The target is thiamine biosynthesis protein ThiS from Methanosphaera: MTIKLINKKDIKDIEISENTTIADILKKEEIPIETVVVKLNGDTVTEDEKVKNGDELEIIKVIYGG

The starting binder is this nanobody, numbered sequentially along its chain: QWQLVESGGGLVQAGGSLRLSCTASGFTFSELRIGWYRQTAGNEREWVAFISPSGSPYYADSVEGRFTISRDNAKNTVYLQMNSLKPEDTAVYYCAAVYVDEERDEATAYWGQGTPVTVSS

The two are predicted to dock like this:
Amino acid sequence: MTIKLINKKDIKDIEISENTTIADILKKEEIPIETVVVKLNGDTVTEDEKVKNGDELEIIKVIYGG
Amino acid sequence: QWQLVESGGGLVQAGGSLRLSCTASGFTFSELRIGWYRQTAGNEREWVAFISPSGSPYYADSVEGRFTISRDNAKNTVYLQMNSLKPEDTAVYYCAAVYVDEERDEATAYWGQGTPVTVSS
């Protein structure tokens, strides 16, 4: 099954298996989990959410400031 | 509005344990991702662990199996149980909360003041 991964200007379709979590996707894409938060279909979600075919996953970088 | 207060640091012998606490006040605690970072002099802060609003924990490889992060939403508190401590764990430990600005699609981390941990050999 396929989802759309949106990472700033980089938008691509990726192939995933059943029961894939957002944390699994971040690991496969080599995105350090602590550096980002995620939106699934426009909603802010947690990294343990499972994705479905046709979902849109947006990566938002965390700004570590003071 | 955000205030994060760490506690529980101190001096401990190698192989020992400490429990750090991070108490948050301000926005809705149950919606925050809260984590622990640590820093030694002259180095960048190193990620240690975070716990999602849903309660799912994530750890850096260097501490997995030794440290446990947990949250108590009724007390607005996140804990870091540190077992089997090593001299290499010596650092100032910082709590951080991530706030998400839904309108701007921005995420910002807010820091506590830090609590020092020293692990002697």

Every structure and outcome here is a computed prediction, not a measurement.

## F50→L and V98→E

What do F50→L in CDR2 and V98→E in CDR3 do? The modelled interface deteriorates, so the starting design remains the parent. Leucine still meets target I33 and E34 but loses the ring's contact with E47. Glutamate stays against target V62, where a charge may be unwelcome.

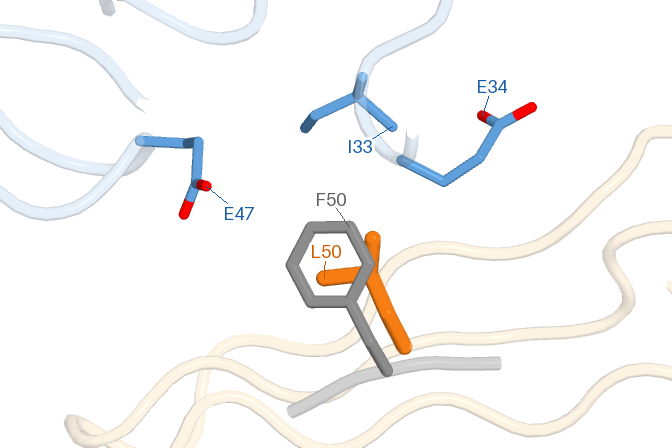
F50→L beside target I33, E34 and E47, with the old side chain gray, the new one orange and the target blue. Dashes in these pictures mark polar contacts in a single prediction; the text goes by what most predictions agree on, which may be fewer bonds.

## R33→K and S52→G

How about R33→K in CDR1 with S52→G in CDR2? The modelled interface deteriorates. Binder R33 had hydrogen-bonded to the target backbone at I33, E34 and V36 and formed a salt bridge with E47, while binder S52 only grazed the surface. The variant has no reliable placement, so its contacts are unknown.

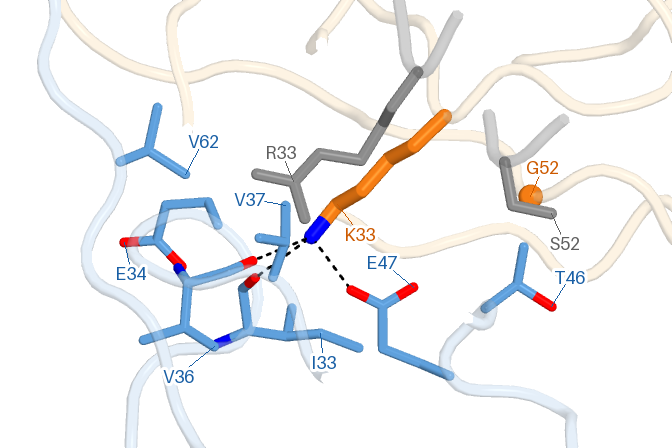
R33→K and S52→G near target I33, E34, V36 and E47.

## R33→K, P53→M and E102→P

What if R33→K comes with P53→M in CDR2 and E102→P in CDR3? Again the modelled interface deteriorates. Lysine keeps the salt bridge but drops the backbone bond to target E34, perhaps because its amine spans less than arginine's broad tip. Methionine retains contact with target T46, while the new proline loses the hydrogen bond to target T44.

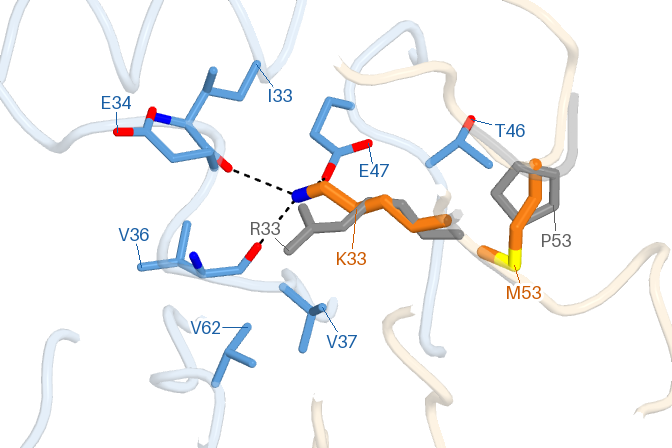
R33→K and P53→M near target E34, V36, T46 and E47.

## A107→P and A109→L

Do A107→P and A109→L suit CDR3? Yes, the modelled interface improves, and this variant becomes the parent. Both positions keep their backbone hydrogen bonds with target I63. Proline extends the packing from target V37 and V62 to I60, and its ring may stiffen the loop. Leucine stays against target Y64 and adds a backbone bond to G65. Together they apparently outweigh the hydrogen bonds lost by binder Y37 and E102.

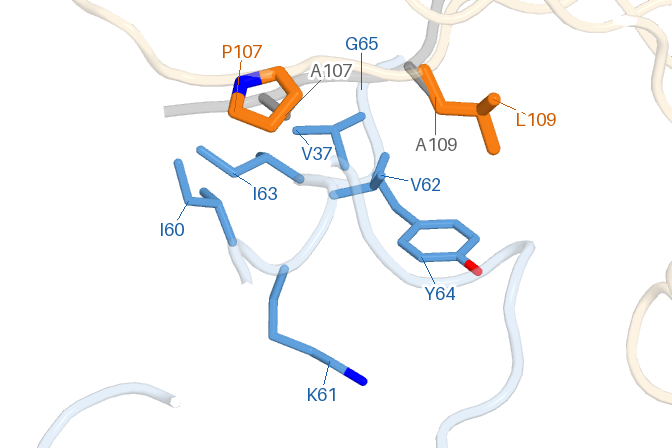
A107→P and A109→L along target V37 and I60 through G65.

## R33→Y and S52→D

What follows from R33→Y and S52→D? The modelled interface deteriorates sharply, and no dependable pose emerges. Tyrosine cannot reproduce arginine's salt bridge with target E47, and aspartate could repel that same glutamate.

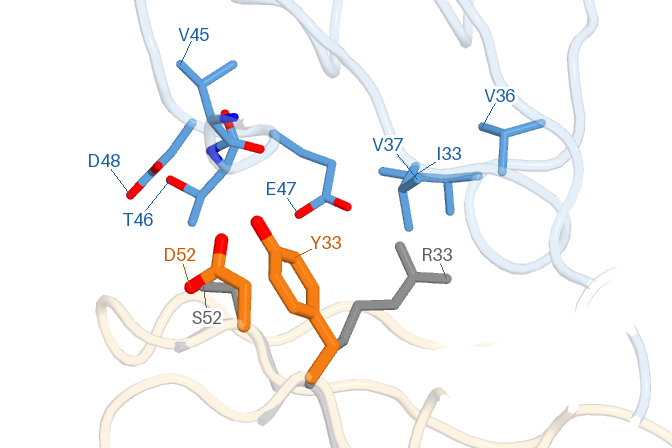
R33→Y and S52→D, laid onto the parent's pose, near target V36, T46 and E47.

## V98→E and L109→F

Can CDR3 take V98→E with L109→F? No, the modelled interface deteriorates badly. In the parent, these positions rest on target V62 and Y64 respectively. A buried charge or an oversized ring might disrupt that packing, but the variant's pose is too uncertain to tell.

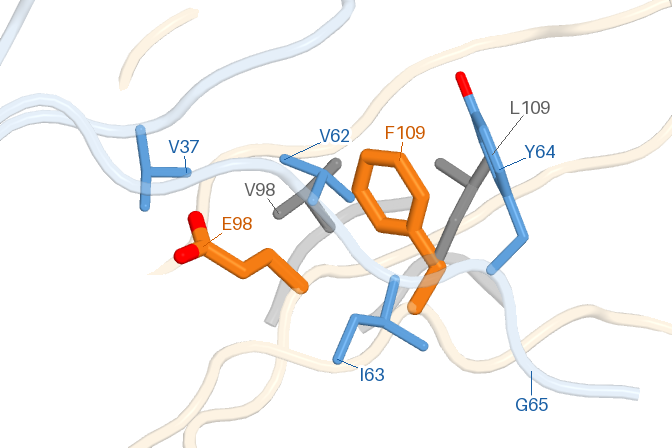
V98→E and L109→F near target V62, Y64 and G65.

## P107→Q, T108→F and L109→Y

What happens when P107→Q, T108→F and L109→Y rewrite a stretch of CDR3? The modelled interface deteriorates greatly, leaving no trustworthy pose. This stretch had paired with the target backbone at I63 and G65. Polar glutamine may suit proline's hydrophobic site poorly, and the aromatic rings may crowd the pairing.

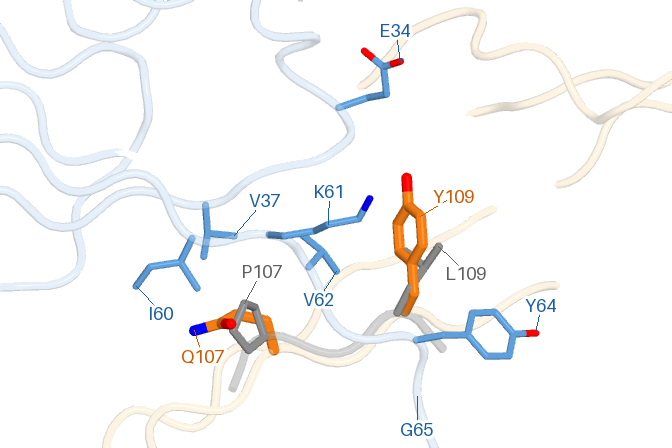
P107→Q and L109→Y near target V37, I60, V62 and Y64.

## S56→K and E106→V

Does S56→K in CDR2 help alongside E106→V in CDR3? The modelled interface holds about level, and the parent stays. Lysine touches target D48 but gives up serine's hydrogen bond to it, with no salt bridge in return. Valine lies against target I63, as glutamate did.

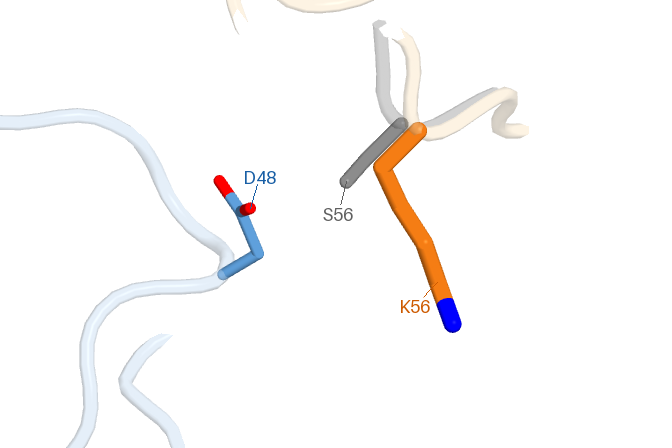
S56→K beside target D48.

## R33→I and P107→Q

How does the binder fare with R33→I and P107→Q? Its modelled interface deteriorates steeply, and it cannot be placed with confidence. Isoleucine's side chain can neither hydrogen-bond to the target backbone nor pair with E47, while glutamine puts a polar group where proline met target V37, I60 and V62. Either could be costly.

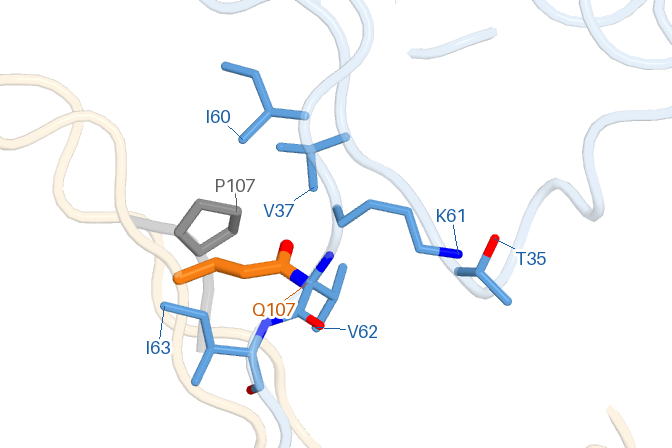
P107→Q, laid onto the parent's pose, near target V37, I60 and V62.

## R33→H, Y58→V and P107→Y

And R33→H, Y58→V and P107→Y, one in each CDR? The modelled interface deteriorates severely, with no clear pose. Histidine is shorter than arginine and usually neutral, so probably a poorer partner for target E47. Valine removes a ring that lay on target A23, I33 and E47, and tyrosine may overfill proline's site.

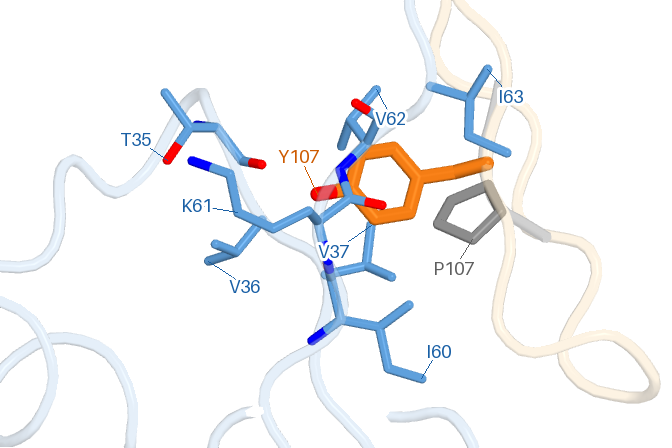
P107→Y, laid onto the parent's pose, near target V37, I60 and V62.

## S54→R, Y58→F and T108→I

What about S54→R and Y58→F in CDR2, plus T108→I in CDR3? The modelled interface improves, and all three carry forward. Phenylalanine stays on target I33 and E47, trading A23 for D48. Arginine loses serine's hydrogen bond to target D48 and only brushes T46, though its charge may suit this acidic neighbourhood. Isoleucine, like threonine, hardly meets the target. These contacts don't clearly explain the gain.

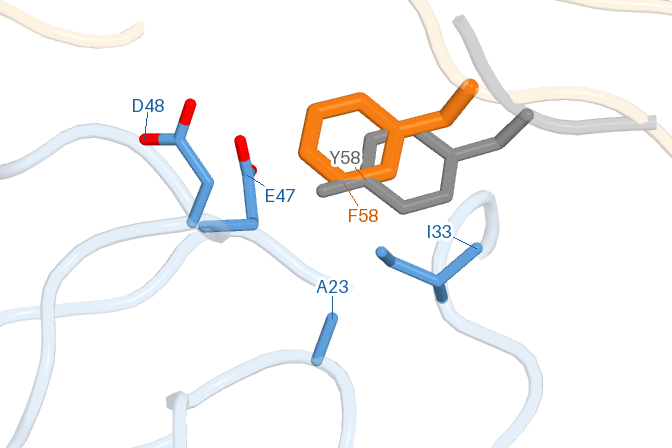
Y58→F among target A23, I33, E47 and D48.

## S52→H and P57→Q

Is there room in CDR2 for S52→H and P57→Q? There is: the modelled interface improves, making this the new parent. Histidine keeps serine's contact with target T46 and adds a hydrogen bond to E47, while binder S56 also settles against T46. Binder position 57 makes no lasting contact before or after, so histidine seems the likelier cause, although removing proline could alter the loop.

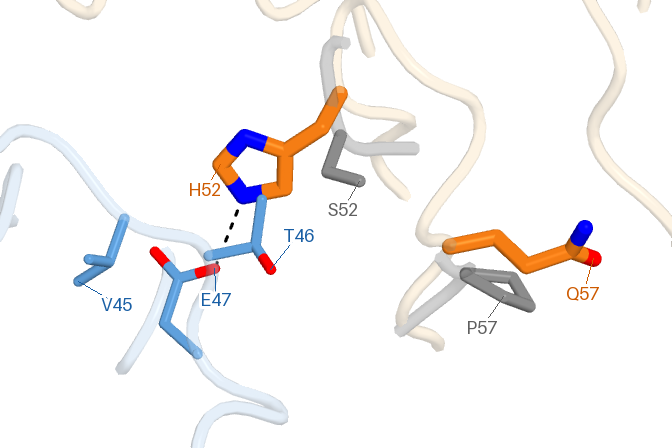
S52→H and P57→Q with target V45, T46 and E47.

## F58→W, Y99→E and V100→I

Where do F58→W in CDR2 and Y99→E and V100→I in CDR3 lead? To a large deterioration of the modelled interface, and an unresolved pose. Bigger side chains may not fit where phenylalanine met target I33, E47 and D48, or where valine met T44. Binder Y99 had no stable target contact but might support its loop.

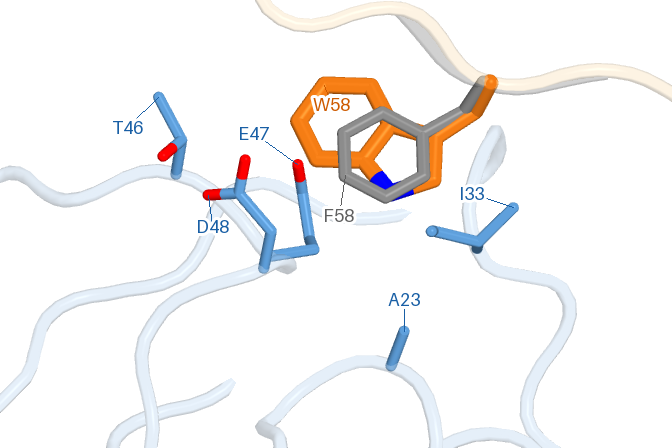
F58→W, laid onto the parent's pose, near target I33, E47 and D48.

## D101→T, D105→T and I108→V

Do D101→T, D105→T and I108→V in CDR3 matter? The modelled interface is essentially unchanged, so the parent is kept. Binder position 101 loses its hydrogen bond to target T44, suggesting that bond is dispensable. The other two positions have little or no target contact either way.

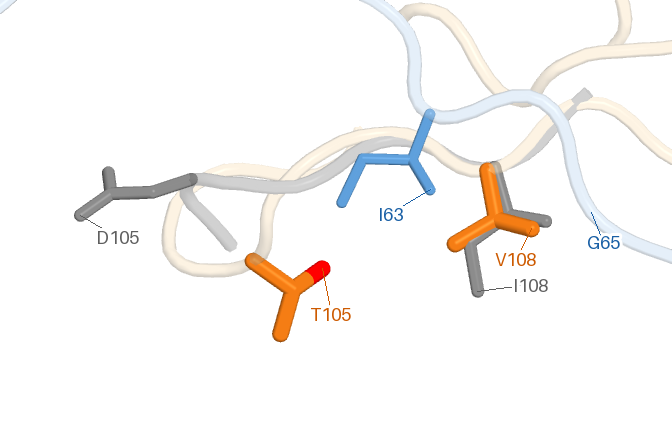
I108→V and D105→T with target I63 and G65.

## S56→V and P107→L

What comes of S56→V with P107→L? The modelled interface deteriorates sharply. Valine loses the hydrogen bond to target D48, though the S56→K variant tolerated that loss. Leucine keeps proline's contacts, but binder V100 and D101 let go of target T44. The contacts hardly explain so large a drop, hinting that proline's rigidity matters.

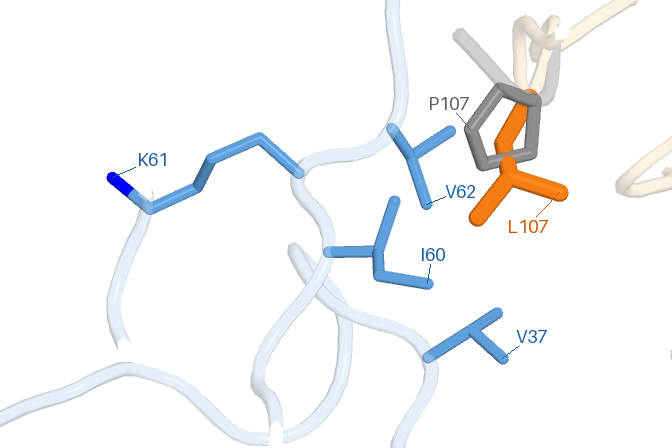
P107→L beside target V37, I60 and V62.

## F50→H and D105→L

Does F50→H work with D105→L? No, the modelled interface deteriorates. Histidine keeps target E34 but loses I33 and E47, and binder V100 and D101 again part from target T44. Binder position 105 still makes no steady contact. As with F50→L, a smaller side chain appears to cover this patch less well.

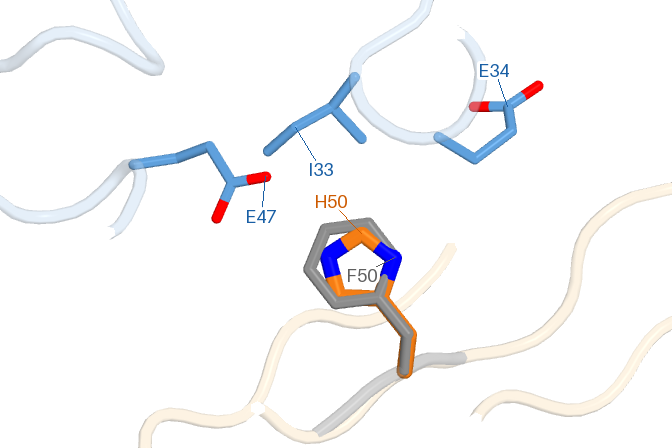
F50→H beside target I33, E34 and E47.

## S56→Y and Y99→N

How do S56→Y and Y99→N compare with the parent? The modelled interface deteriorates heavily, and no convincing pose is found. Tyrosine may be too bulky for serine's place against target T46 and D48. Alternatively, replacing binder Y99 may unsettle CDR3.

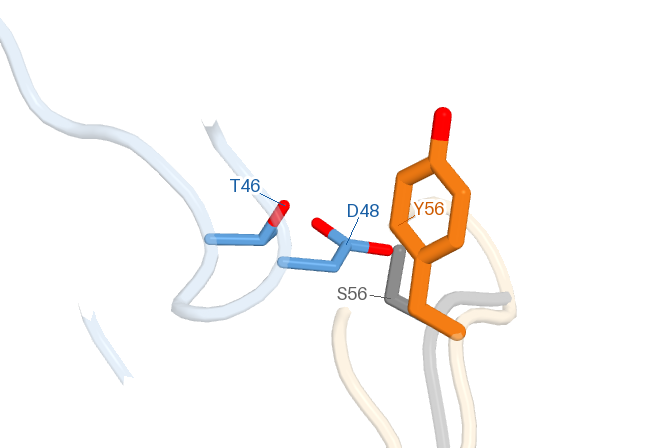
S56→Y, laid onto the parent's pose, near target T46 and D48.

## H52→L and P107→A

What if H52→L accompanies the reversion P107→A? The modelled interface deteriorates greatly. Leucine touches target T46, E47 and D48 but cannot make histidine's hydrogen bond, and alanine no longer reaches target I60. Binder Y37, W47 and F50 also lose some packing. New salt bridges from binder R54 to target D48 and E49 do not make up the difference.

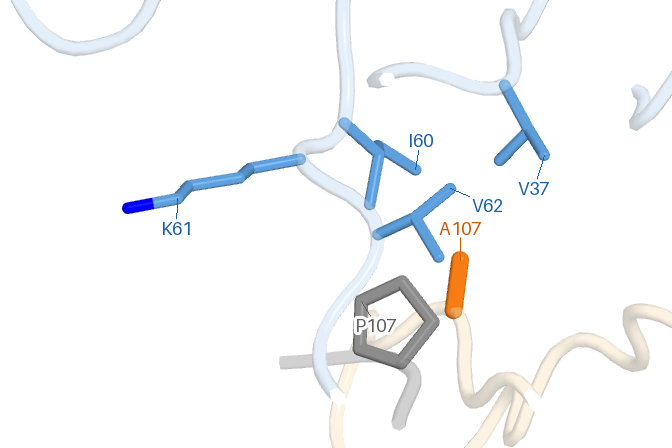
P107→A beside target V37, I60 and V62.

## What ThiS wants from a binder

The best design carries S52→H, S54→R, P57→Q, Y58→F, A107→P, T108→I and A109→L, and its modelled interface is far better than the starting one: QWQLVESGGGLVQAGGSLRLSCTASGFTFSELRIGWYRQTAGNEREWVAFIHPRGSQFYADSVEGRFTISRDNAKNTVYLQMNSLKPEDTAVYYCAAVYVDEERDEPILYWGQGTPVTVSS

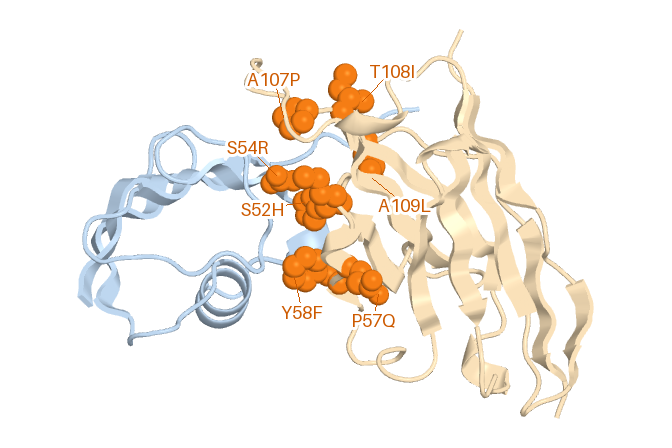
The final complex, with the target pale blue, the binder pale orange and the mutated side chains as orange spheres.

The predictions favor a CDR3 that pairs its backbone with target I63 and G65. Binder P107 fills the hydrophobic patch of target V37, I60 and V62, binder V98 adds nonpolar contact with V62, and binder L109 and W111 rest on target Y64.

Around target E47, they favor polar partners flanked by aromatic rings. Binder R33 supplies a salt bridge and bonds to the target backbone, H52 adds a hydrogen bond, and F50 and F58 cover target I33 and E47. A small serine at binder position 56 fits beside target T46 and D48, although lysine is tolerated in one variant.

They disfavor replacing binder R33, P107 or Y99, shrinking F50, putting glutamate at 98 or placing an aromatic ring at 109. Because every variant combines mutations, these preferences at single positions remain inferences, best supported for R33 and P107.